Researcher: P96 is where I'd begin. It is a proline in the target's loop Y93-D94-F95-P96-G97, and several loops of the binder crowd around it. The target is a bacterial glyoxalase, perhaps just one domain of it, and the binder is a nanobody. Each chain is numbered sequentially from its first residue. Here are the two sequences.
Target glyoxalase: MGQLHHGFNYIELPSTNNAAMKQFYGAAFGWTFEDWGPTYVAIHVAGVDGGFDQESDRKPSDQGSLVILYSDDLLASEASIRSAGAEVSMPAYDFPGGRRFHFKDPSGNELAVWSAKPVMEAEG
Starting nanobody, our first template: QVQLVESGGGLVQAGGSLRLSCAASGYTSSINSMGWYRQAPGKERELVAGIVFSDGIRYYADSVKGRFTISRDNAKNTVYLQMNSLKPEDTAVYYCAAFVGVSAAKSYWGQGTQVTVSS

Co-folded model of the target and the binder:
Amino acid sequence: MGQLHHGFNYIELPSTNNAAMKQFYGAAFGWTFEDWGPTYVAIHVAGVDGGFDQESDRKPSDQGSLVILYSDDLLASEASIRSAGAEVSMPAYDFPGGRRFHFKDPSGNELAVWSAKPVMEAEG
Amino acid sequence: QVQLVESGGGLVQAGGSLRLSCAASGYTSSINSMGWYRQAPGKERELVAGIVFSDGIRYYADSVKGRFTISRDNAKNTVYLQMNSLKPEDTAVYYCAAFVGVSAAKSYWGQGTQVTVSS
């Protein structure tokens, strides 16, 4: 997939511990990684690349931009997050046409996961 | 922003019917969906019925299927919940909610209206 001019292209997450971040995101979501020196980890995810920067001037935050992942099975994803040891900061809730939860990663960044597959079945 | 005003709650005997209304005003063009939630004392608020505006698909909790119908009047920016065959377990405060974007990026809530179903 090529770069889209002025499109979302790369997401950098500040990290307090890259080993913990790799362990968490690998276990929770199956992300894969490439080390770029001792303090930077490249993230390989479908559609958008990213990185964990252990020497970032940016601090991990639950009050900045919200990165939102998509899931085909939201409750399974929430269970994987809990099994990987993260705090679920907002438990899964339903809205018409979908559902969503929020969590904090090992560095304290808040992210969300959503699914267009609601628990309630569509009628009509 | 968006303001939601519910009406239509009240006291009704089991087996009866009520129709709740939710009128939306303000900047309503960004709303992707609206729904009715209910919360009984000591319980979590739950989605009871909803409608997605882009495709008209309606959703219902299993506990209300066949008894409740959600509908929308685009001309008045109003969503209705027709509640038939009411049971005592339907007793709750009912809230109207509106959601921006397909992932519910923002939500707006009404003040709630009490529905009490006596046996």
């Amino acid at each position: 997939m090529g770069q889209l001019h002025h499109g979302f292209n790369y997401i950098e997450l500040p990290s307090t511990n890259n080993a913990a971040m790799k362990q968490f995101y690998g276990a929770a979501f199956g992300w894969t990684f490439e080390d770029w020196g001792p303090t930077y980890v490249a993230i390989h995810v479908a559609g958008v690349d990213g990185g964990f920067d252990q020497e970032s001037d940016r601090k991990p935050s639950d009050q900045g931009s919200l990165v939102i992942l998509y899931s085909d099975d939201l409750l399974a994803s929430e269970a994987s997050i809990r099994s990987a040891g993260a705090e679920v900061s907002m438990p899964a809730y339903d809205f018409p046409g979908g559902r969503r939860f929020h969590f904090k990663d090992p560095s304290g960044n808040e992210l969300a996961v959503w699914s267009a597959k609601p628990v309630m079945e569509a009628e009509g | 922003q968006v303001q939601l005003v519910e009406s239509g709650g009240g006291l009704v005997q089991a087996g009866g019917s009520l129709r709740l209304s939710c009128a939306a005003s303000g900047y309503t063009s960004s709303i992707n969906s609206m729904g009715w939630y209910r919360q009984a004392p000591g319980k979590e608020r739950e989605l009871v019925a909803g409608i997605v505006f882009s495709d008209g698909i309606r959703y219902y909790a299993d506990s209300v299927k066949g008894r409740f119908t959600i509908s929308r009047d685009n001309a008045k920016n109003t969503v209705y919940l027709q509640m038939n065959s009411l049971k005592p377990e339907d007793t709750a405060v009912y809230y109207c909610a509106a959601f921006v974007g397909v992932s519910a990026a923002k939500s707006y809530w009404g003040q709630g209206t009490q529905v009490t179903v006596s046996s």

Modeller: In the model, the binder's S33, V52, Y59, L47 and F99 all rest against the target's P96. The side chain of binder Y37 hydrogen-bonds to the backbone of target D94, binder K65 forms salt bridges with target E121 and E123, and binder S103 and V102 sit on target W114. Both the structures and the verdicts here are computed, by scoring modelled interfaces; nothing has been measured.

Researcher: Take a mutant with two changes, M34->I and R58->K. M34 only grazes target P96, while R58 pairs backbone to backbone with target E123. What outcome for binding would you anticipate?

Modeller: Essentially no change is predicted, so the template stays as it is. I34 still grazes target P96, and K58 keeps the backbone pairing with target E123. That probably explains the tie: lysine is also long and positively charged, and the bond at 58 doesn't depend on the side chain.

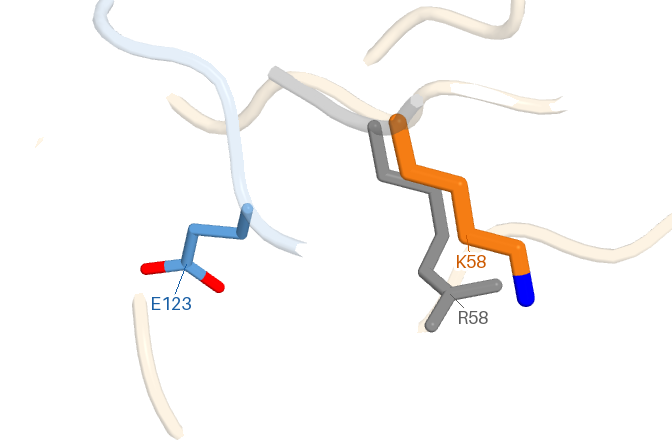
The binder's R58->K beside the target's E123, with the old side chain in gray, the new one in orange and the target in blue. Each close-up shows one of several predicted models, with close polar atoms joined by dashes; the text follows the consensus of the predictions, so the two can differ.

Researcher: Now G50->M with R58->Y. G50 brushes target P96, and R58 has that same backbone bond to target E123. Is this mutant an improvement or a regression over the template?

Modeller: A regression, by prediction, and the template is kept. The model doesn't settle on a trustworthy placement for M50 or Y58, so I can't read new contacts from it. Methionine is far larger than glycine, and crowding near target P96 may be part of the trouble, but the two changes came together and can't be separated.

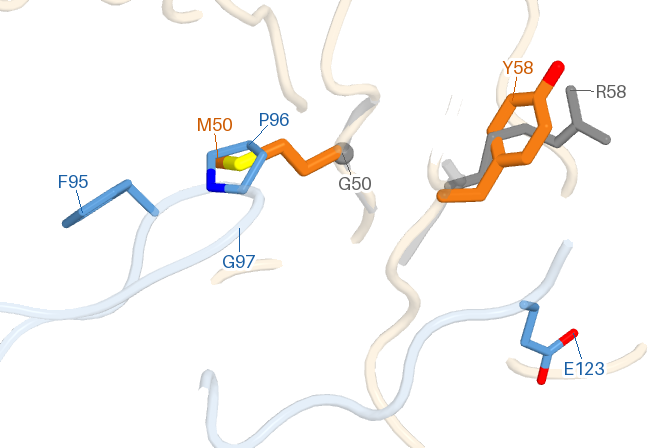
The binder's G50->M and R58->Y laid onto the template's pose, near the target's F95, P96, G97 and E123.

Researcher: In CDR3, V102 lies on target W114 and A104 on target F95. Are V102->L and A104->G, made together, harmful or helpful?

Modeller: Neither, apparently; the mutant is predicted to perform on par, and the template doesn't change. L102 still lies on target W114. G104 gives up its contact with target F95, but its backbone now hydrogen-bonds to target Y93. One greasy side chain replacing another at 102 would be expected to matter little.

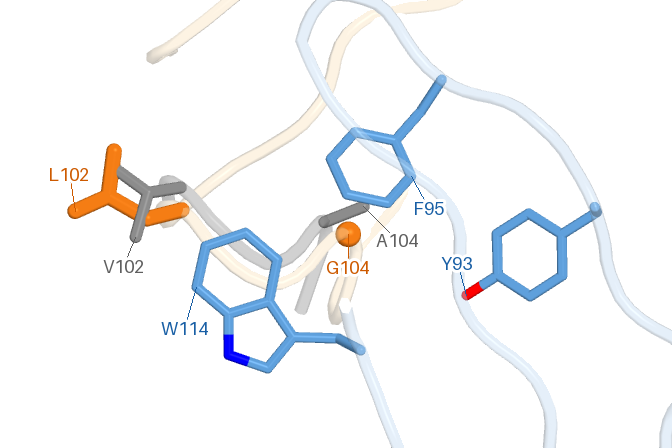
The binder's V102->L and A104->G, near the target's Y93, F95 and W114.

Researcher: Y59 has the widest reach in CDR2, touching target P96, G97, P118, M120, E121 and A122. What's Y59->N likely to do to binding, with M34->I alongside it? M34 still just grazes target P96.

Modeller: Likely nothing, according to the predictions, so the template stands. That is surprising, because N59 keeps only target M120 out of that whole list, while I34 grazes target P96 as before. The contacts don't explain the tie. Asparagine is at least polar, as tyrosine partly is.

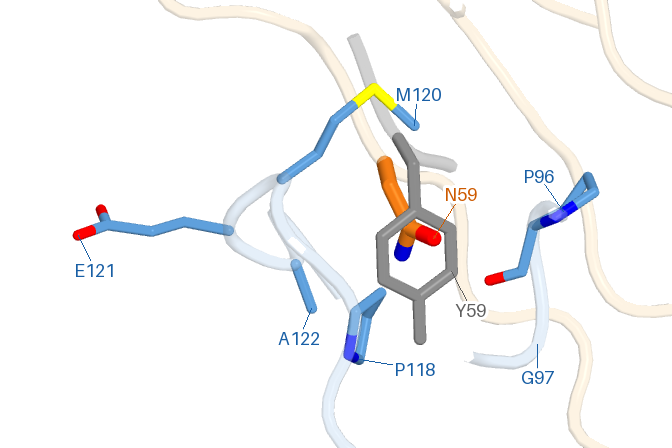
The binder's Y59->N, near the target's P96, G97, P118, M120, E121 and A122.

Researcher: Next, I51->F and V52->P. I51 lightly touches target P96, and V52 sits firmly against it. What would you anticipate for binding?

Modeller: A decline is expected, and the template is retained. Neither new side chain gets a placement I'd rely on. Proline restricts the backbone, which could disturb CDR2, but phenylalanine's extra bulk at 51 is an equally open suspect.

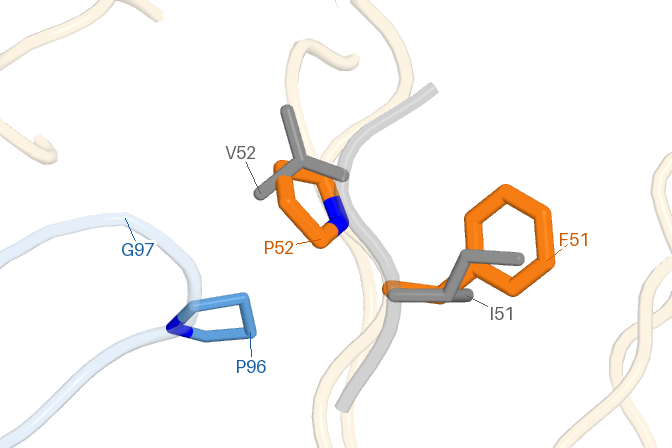
The binder's I51->F and V52->P, near the target's P96 and G97.

Researcher: Keep V52 in view, but change it to T, together with G35->P. G35 makes slight contact with target P96, and V52 rests on the same proline. Improvement or regression over the template?

Modeller: A large regression is predicted, and the template holds. Once again the model commits to no clear position for either residue. Replacing flexible glycine with rigid proline is the more drastic swap on paper, though this mutant can't show which change does the damage.

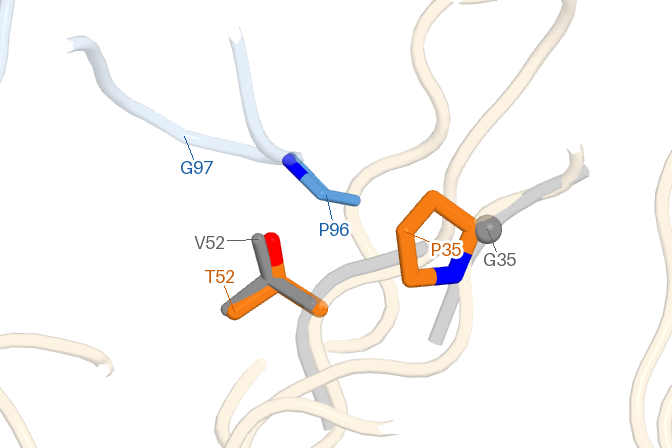
The binder's G35->P and V52->T laid onto the template's pose, near the target's P96 and G97.

Researcher: M34->I again, now with A105->S. M34 skims target P96, and A105 skims target R100. Harmful or helpful?

Modeller: Helpful, apparently: the mutant is predicted to bind better, and it becomes the template, carrying I34 and S105. The contacts hardly move, with I34 still skimming target P96 and S105 still skimming target R100. A polar serine may suit the neighbourhood of a charged arginine better than alanine does, but M34->I came along, so the credit stays shared.

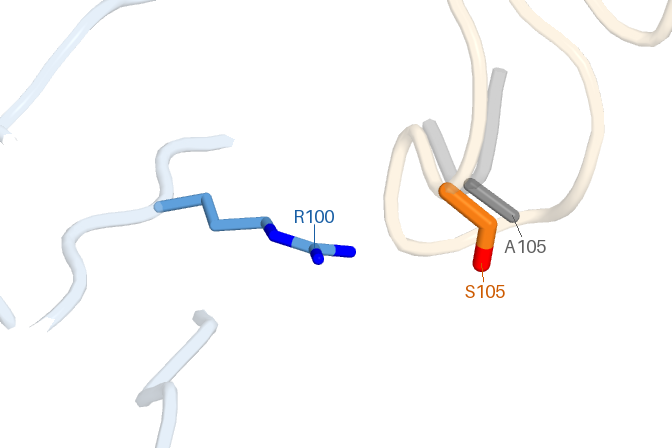
The binder's A105->S beside the target's R100.

Researcher: On that new template, consider N32->D with R58->G. N32 has no steady contact with the target, and R58 still pairs through its backbone with target E123. What are they likely to do to binding?

Modeller: Likely enhance it. The predicted gain is clear, so D32 and G58 join the template. D32 has no steady contact either, and G58 keeps the backbone pairing. Elsewhere, binder Y60 gains a backbone pairing with target E121, and the backbone of binder A104 now bonds to target Y93. On the other side of the ledger, Y59 loses target P96 and G97, and binder D62 ends up near target E121, two negative charges together. The added hydrogen bonds may outweigh those costs, but neither change can be credited alone.

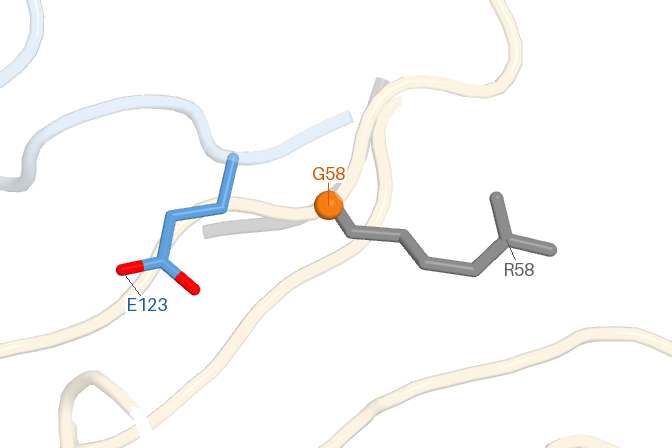
The binder's R58->G beside the target's E123.

Researcher: A single change this time, G35->A. G35 only just meets target P96. What outcome would you anticipate?

Modeller: A decline, by prediction, so the template keeps G35. A35 actually makes fuller contact with target P96, yet the mutant ranks lower. Even one extra methyl group may be too much in this spot, so more contact isn't automatically better.

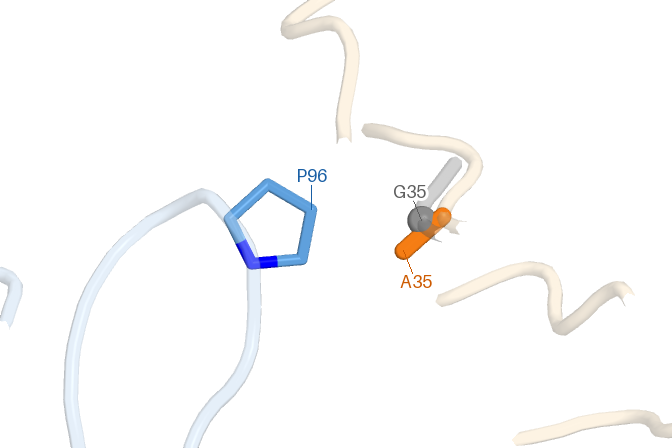
The binder's G35->A beside the target's P96.

Researcher: Then F99->L with S103->Y. F99 lies against target F95 and P96. S103 hydrogen-bonds to target R100 through both its backbone and its side chain, and it also touches target W114. Is the mutant an improvement or a regression over the template?

Modeller: A regression, and a large one in the predictions; the template is unchanged. Neither L99 nor Y103 is placed with any confidence. Leucine lacks the aromatic ring that faced target F95, and tyrosine is much bulkier than serine. Either could be at fault.

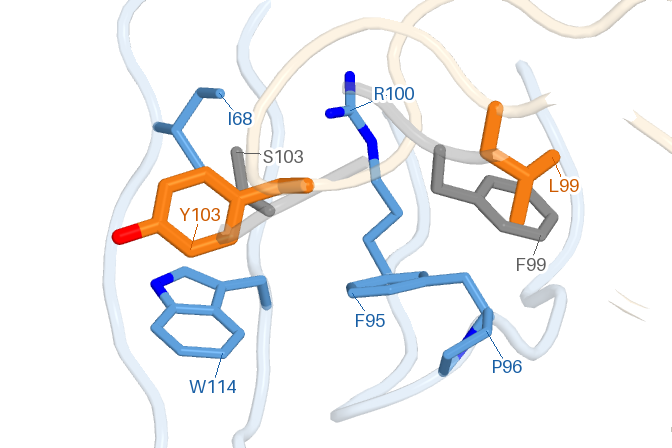
The binder's F99->L and S103->Y, near the target's I68, F95, P96, R100 and W114.

Researcher: Back to Y59, which now touches target P118, M120, E121 and A122. Is Y59->F harmful or helpful?

Modeller: Harmful, apparently. The mutant is predicted to bind less well, and the template keeps Y59. F59 holds on to target M120 alone. The Y60 backbone pairing with target E121 disappears, as does the close approach of binder D62 to that glutamate. N59 also kept only target M120 and yet tied on the earlier template, so lost contact isn't the whole story. Losing the polar hydroxyl is a possible reason, since asparagine is polar too.

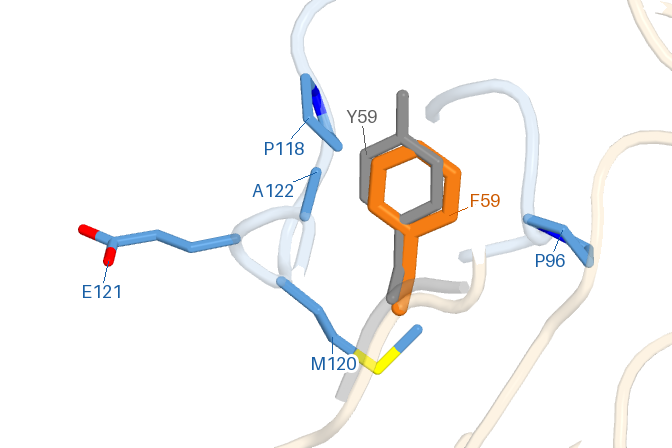
The binder's Y59->F, near the target's P96, P118, M120, E121 and A122.

Researcher: What's S103->T, on its own, likely to do? S103 has the two kinds of hydrogen bond to target R100 and the contact with target W114.

Modeller: Likely enhance binding. The predicted gain is plain, and T103 enters the template. It keeps every one of those contacts. Threonine has the same hydroxyl as serine plus one methyl group, which may add a little greasy surface beside target W114.

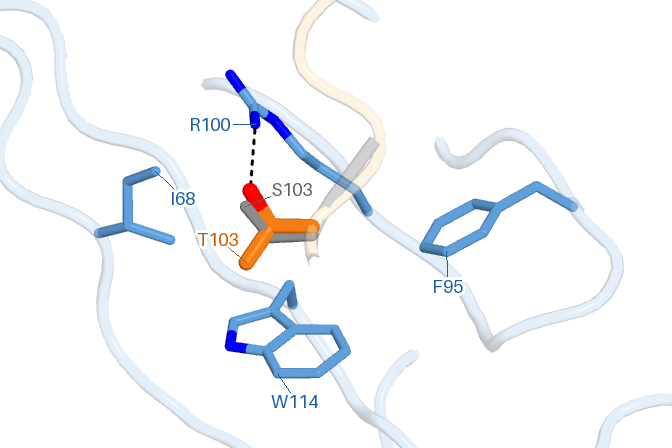
The binder's S103->T, near the target's I68, F95, R100 and W114.

Researcher: Suppose G35->W and Y59->L are combined. G35 grazes target P96, and Y59 rests on target M120, E121 and A122. What would you anticipate?

Modeller: A steep decline is predicted, and the template stays put. The model gives no dependable position for W35 or L59. Tryptophan is enormous next to glycine, and leucine loses both the ring and the hydroxyl of tyrosine. The pair doesn't show how the blame divides.

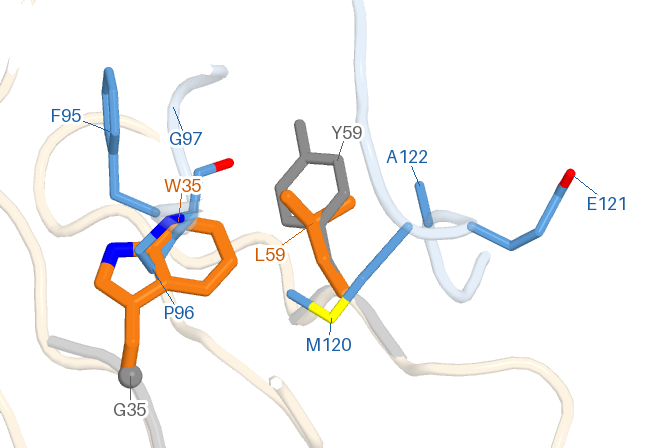
The binder's G35->W and Y59->L laid onto the template's pose, near the target's F95, P96, G97, M120, E121 and A122.

Researcher: F99->R, alone. F99 sits on target F95 and P96. Improvement or regression over the template?

Modeller: A severe regression, as modelled, so F99 stays in the template. R99 does find partners: it touches target Y93 and F95, and its side chain hydrogen-bonds to the backbone of target D94. Y59 also regains target G97, and S105 gains a hydrogen bond to target R100. But target P96 is lost, and a charged chain probably pays a price where an aromatic ring lay among greasy neighbours.

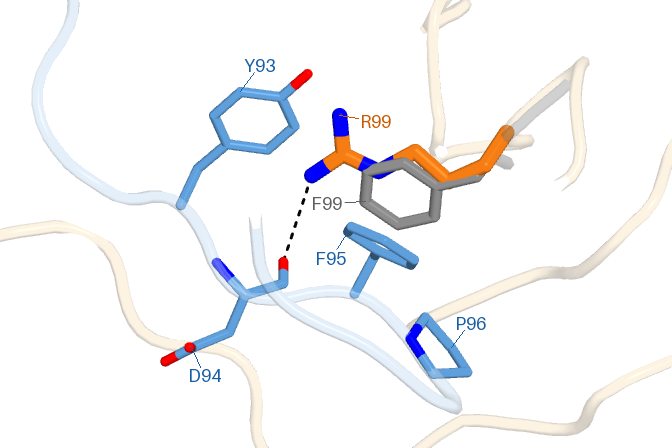
The binder's F99->R, near the target's Y93, D94, F95 and P96.

Researcher: Are S33->F and S105->D harmful or helpful as a pair? S33 rests against target P96, and S105 has a slight contact with target R100.

Modeller: Harmful, apparently, and by a wide predicted margin; the template is left alone. Neither new residue is positioned reliably. Aspartate near target R100 sounds attractive on charge alone, but that isn't enough to rescue this mutant. Phenylalanine may simply be too big where serine fitted, though the pairing leaves that open.

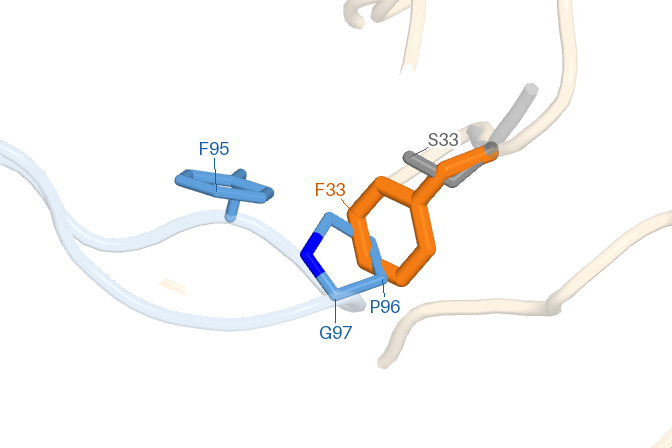
The binder's S33->F laid onto the template's pose, near the target's F95, P96 and G97.

Researcher: And I57->Y with G58->S? I57 touches target A122, and G58 has the backbone pairing with target E123. What are they likely to do to binding?

Modeller: Likely nothing; the mutant is predicted to rank level with the template, which isn't replaced. Y57 shifts its contact to target G124, and S58 keeps the backbone pairing. Serine is small like glycine, and the bond at 58 doesn't need a side chain, which fits a tie.

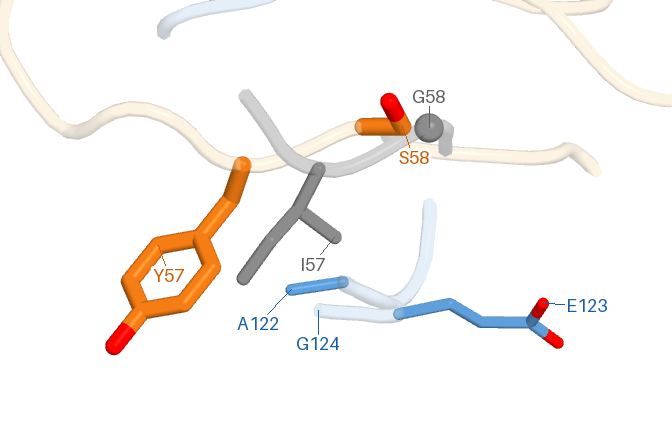
The binder's I57->Y and G58->S, near the target's A122, E123 and G124.

Researcher: So which design comes out on top overall?

Modeller: The current template, which differs from the start by N32->D, M34->I, R58->G, S103->T and A105->S. It is predicted to be far better than the starting design, with moderate confidence in its modelled interface. Whether it really binds is unknown.
Best design: QVQLVESGGGLVQAGGSLRLSCAASGYTSSIDSIGWYRQAPGKERELVAGIVFSDGIGYYADSVKGRFTISRDNAKNTVYLQMNSLKPEDTAVYYCAAFVGVTASKSYWGQGTQVTVSS

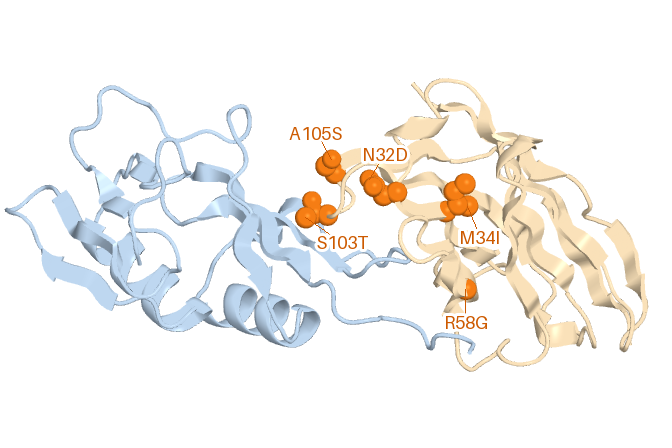
The whole final complex, with the target in pale blue, the binder in pale orange and the side chains that differ from the start as orange spheres.

Researcher: What does this target want from a binder, then?

Modeller: The predictions favor an aromatic ring at binder 99, against target F95 and P96. Arginine there did badly by itself, and leucine did badly in a pair. At 103 they favor a small side chain with a hydroxyl, beside target R100 and W114: threonine beat serine in a clean comparison, while tyrosine failed in company.

Around target P96, keep things small. At 35, glycine beat alanine directly, and proline and tryptophan sat in much worse pairs. Serine at 33 looks safer than phenylalanine, with the doubt that S105->D came along. Valine at 52 is the sensible default, since proline and threonine there appeared only in losing pairs.

At 59, tyrosine is favored over phenylalanine. Asparagine tied on an earlier template, so some polarity may matter more than reach. Position 58 works mainly through its backbone pairing with target E123: lysine, glycine and serine all keep it, and the predictions lean toward glycine, though that change arrived with N32->D. Serine at 105 is also favored, with its credit shared with M34->I.

Positions 57, 102 and 104 seem more forgiving, judging from paired changes that tied. Y37, L47 and K65 were never varied, so keep them for their modelled contacts: a hydrogen bond to the backbone of target D94, greasy contact with target F95 and M120, and a positive charge facing target E121. Above all, avoid bulk at 35 and charge at 99, and don't take a new contact as proof of a better binder.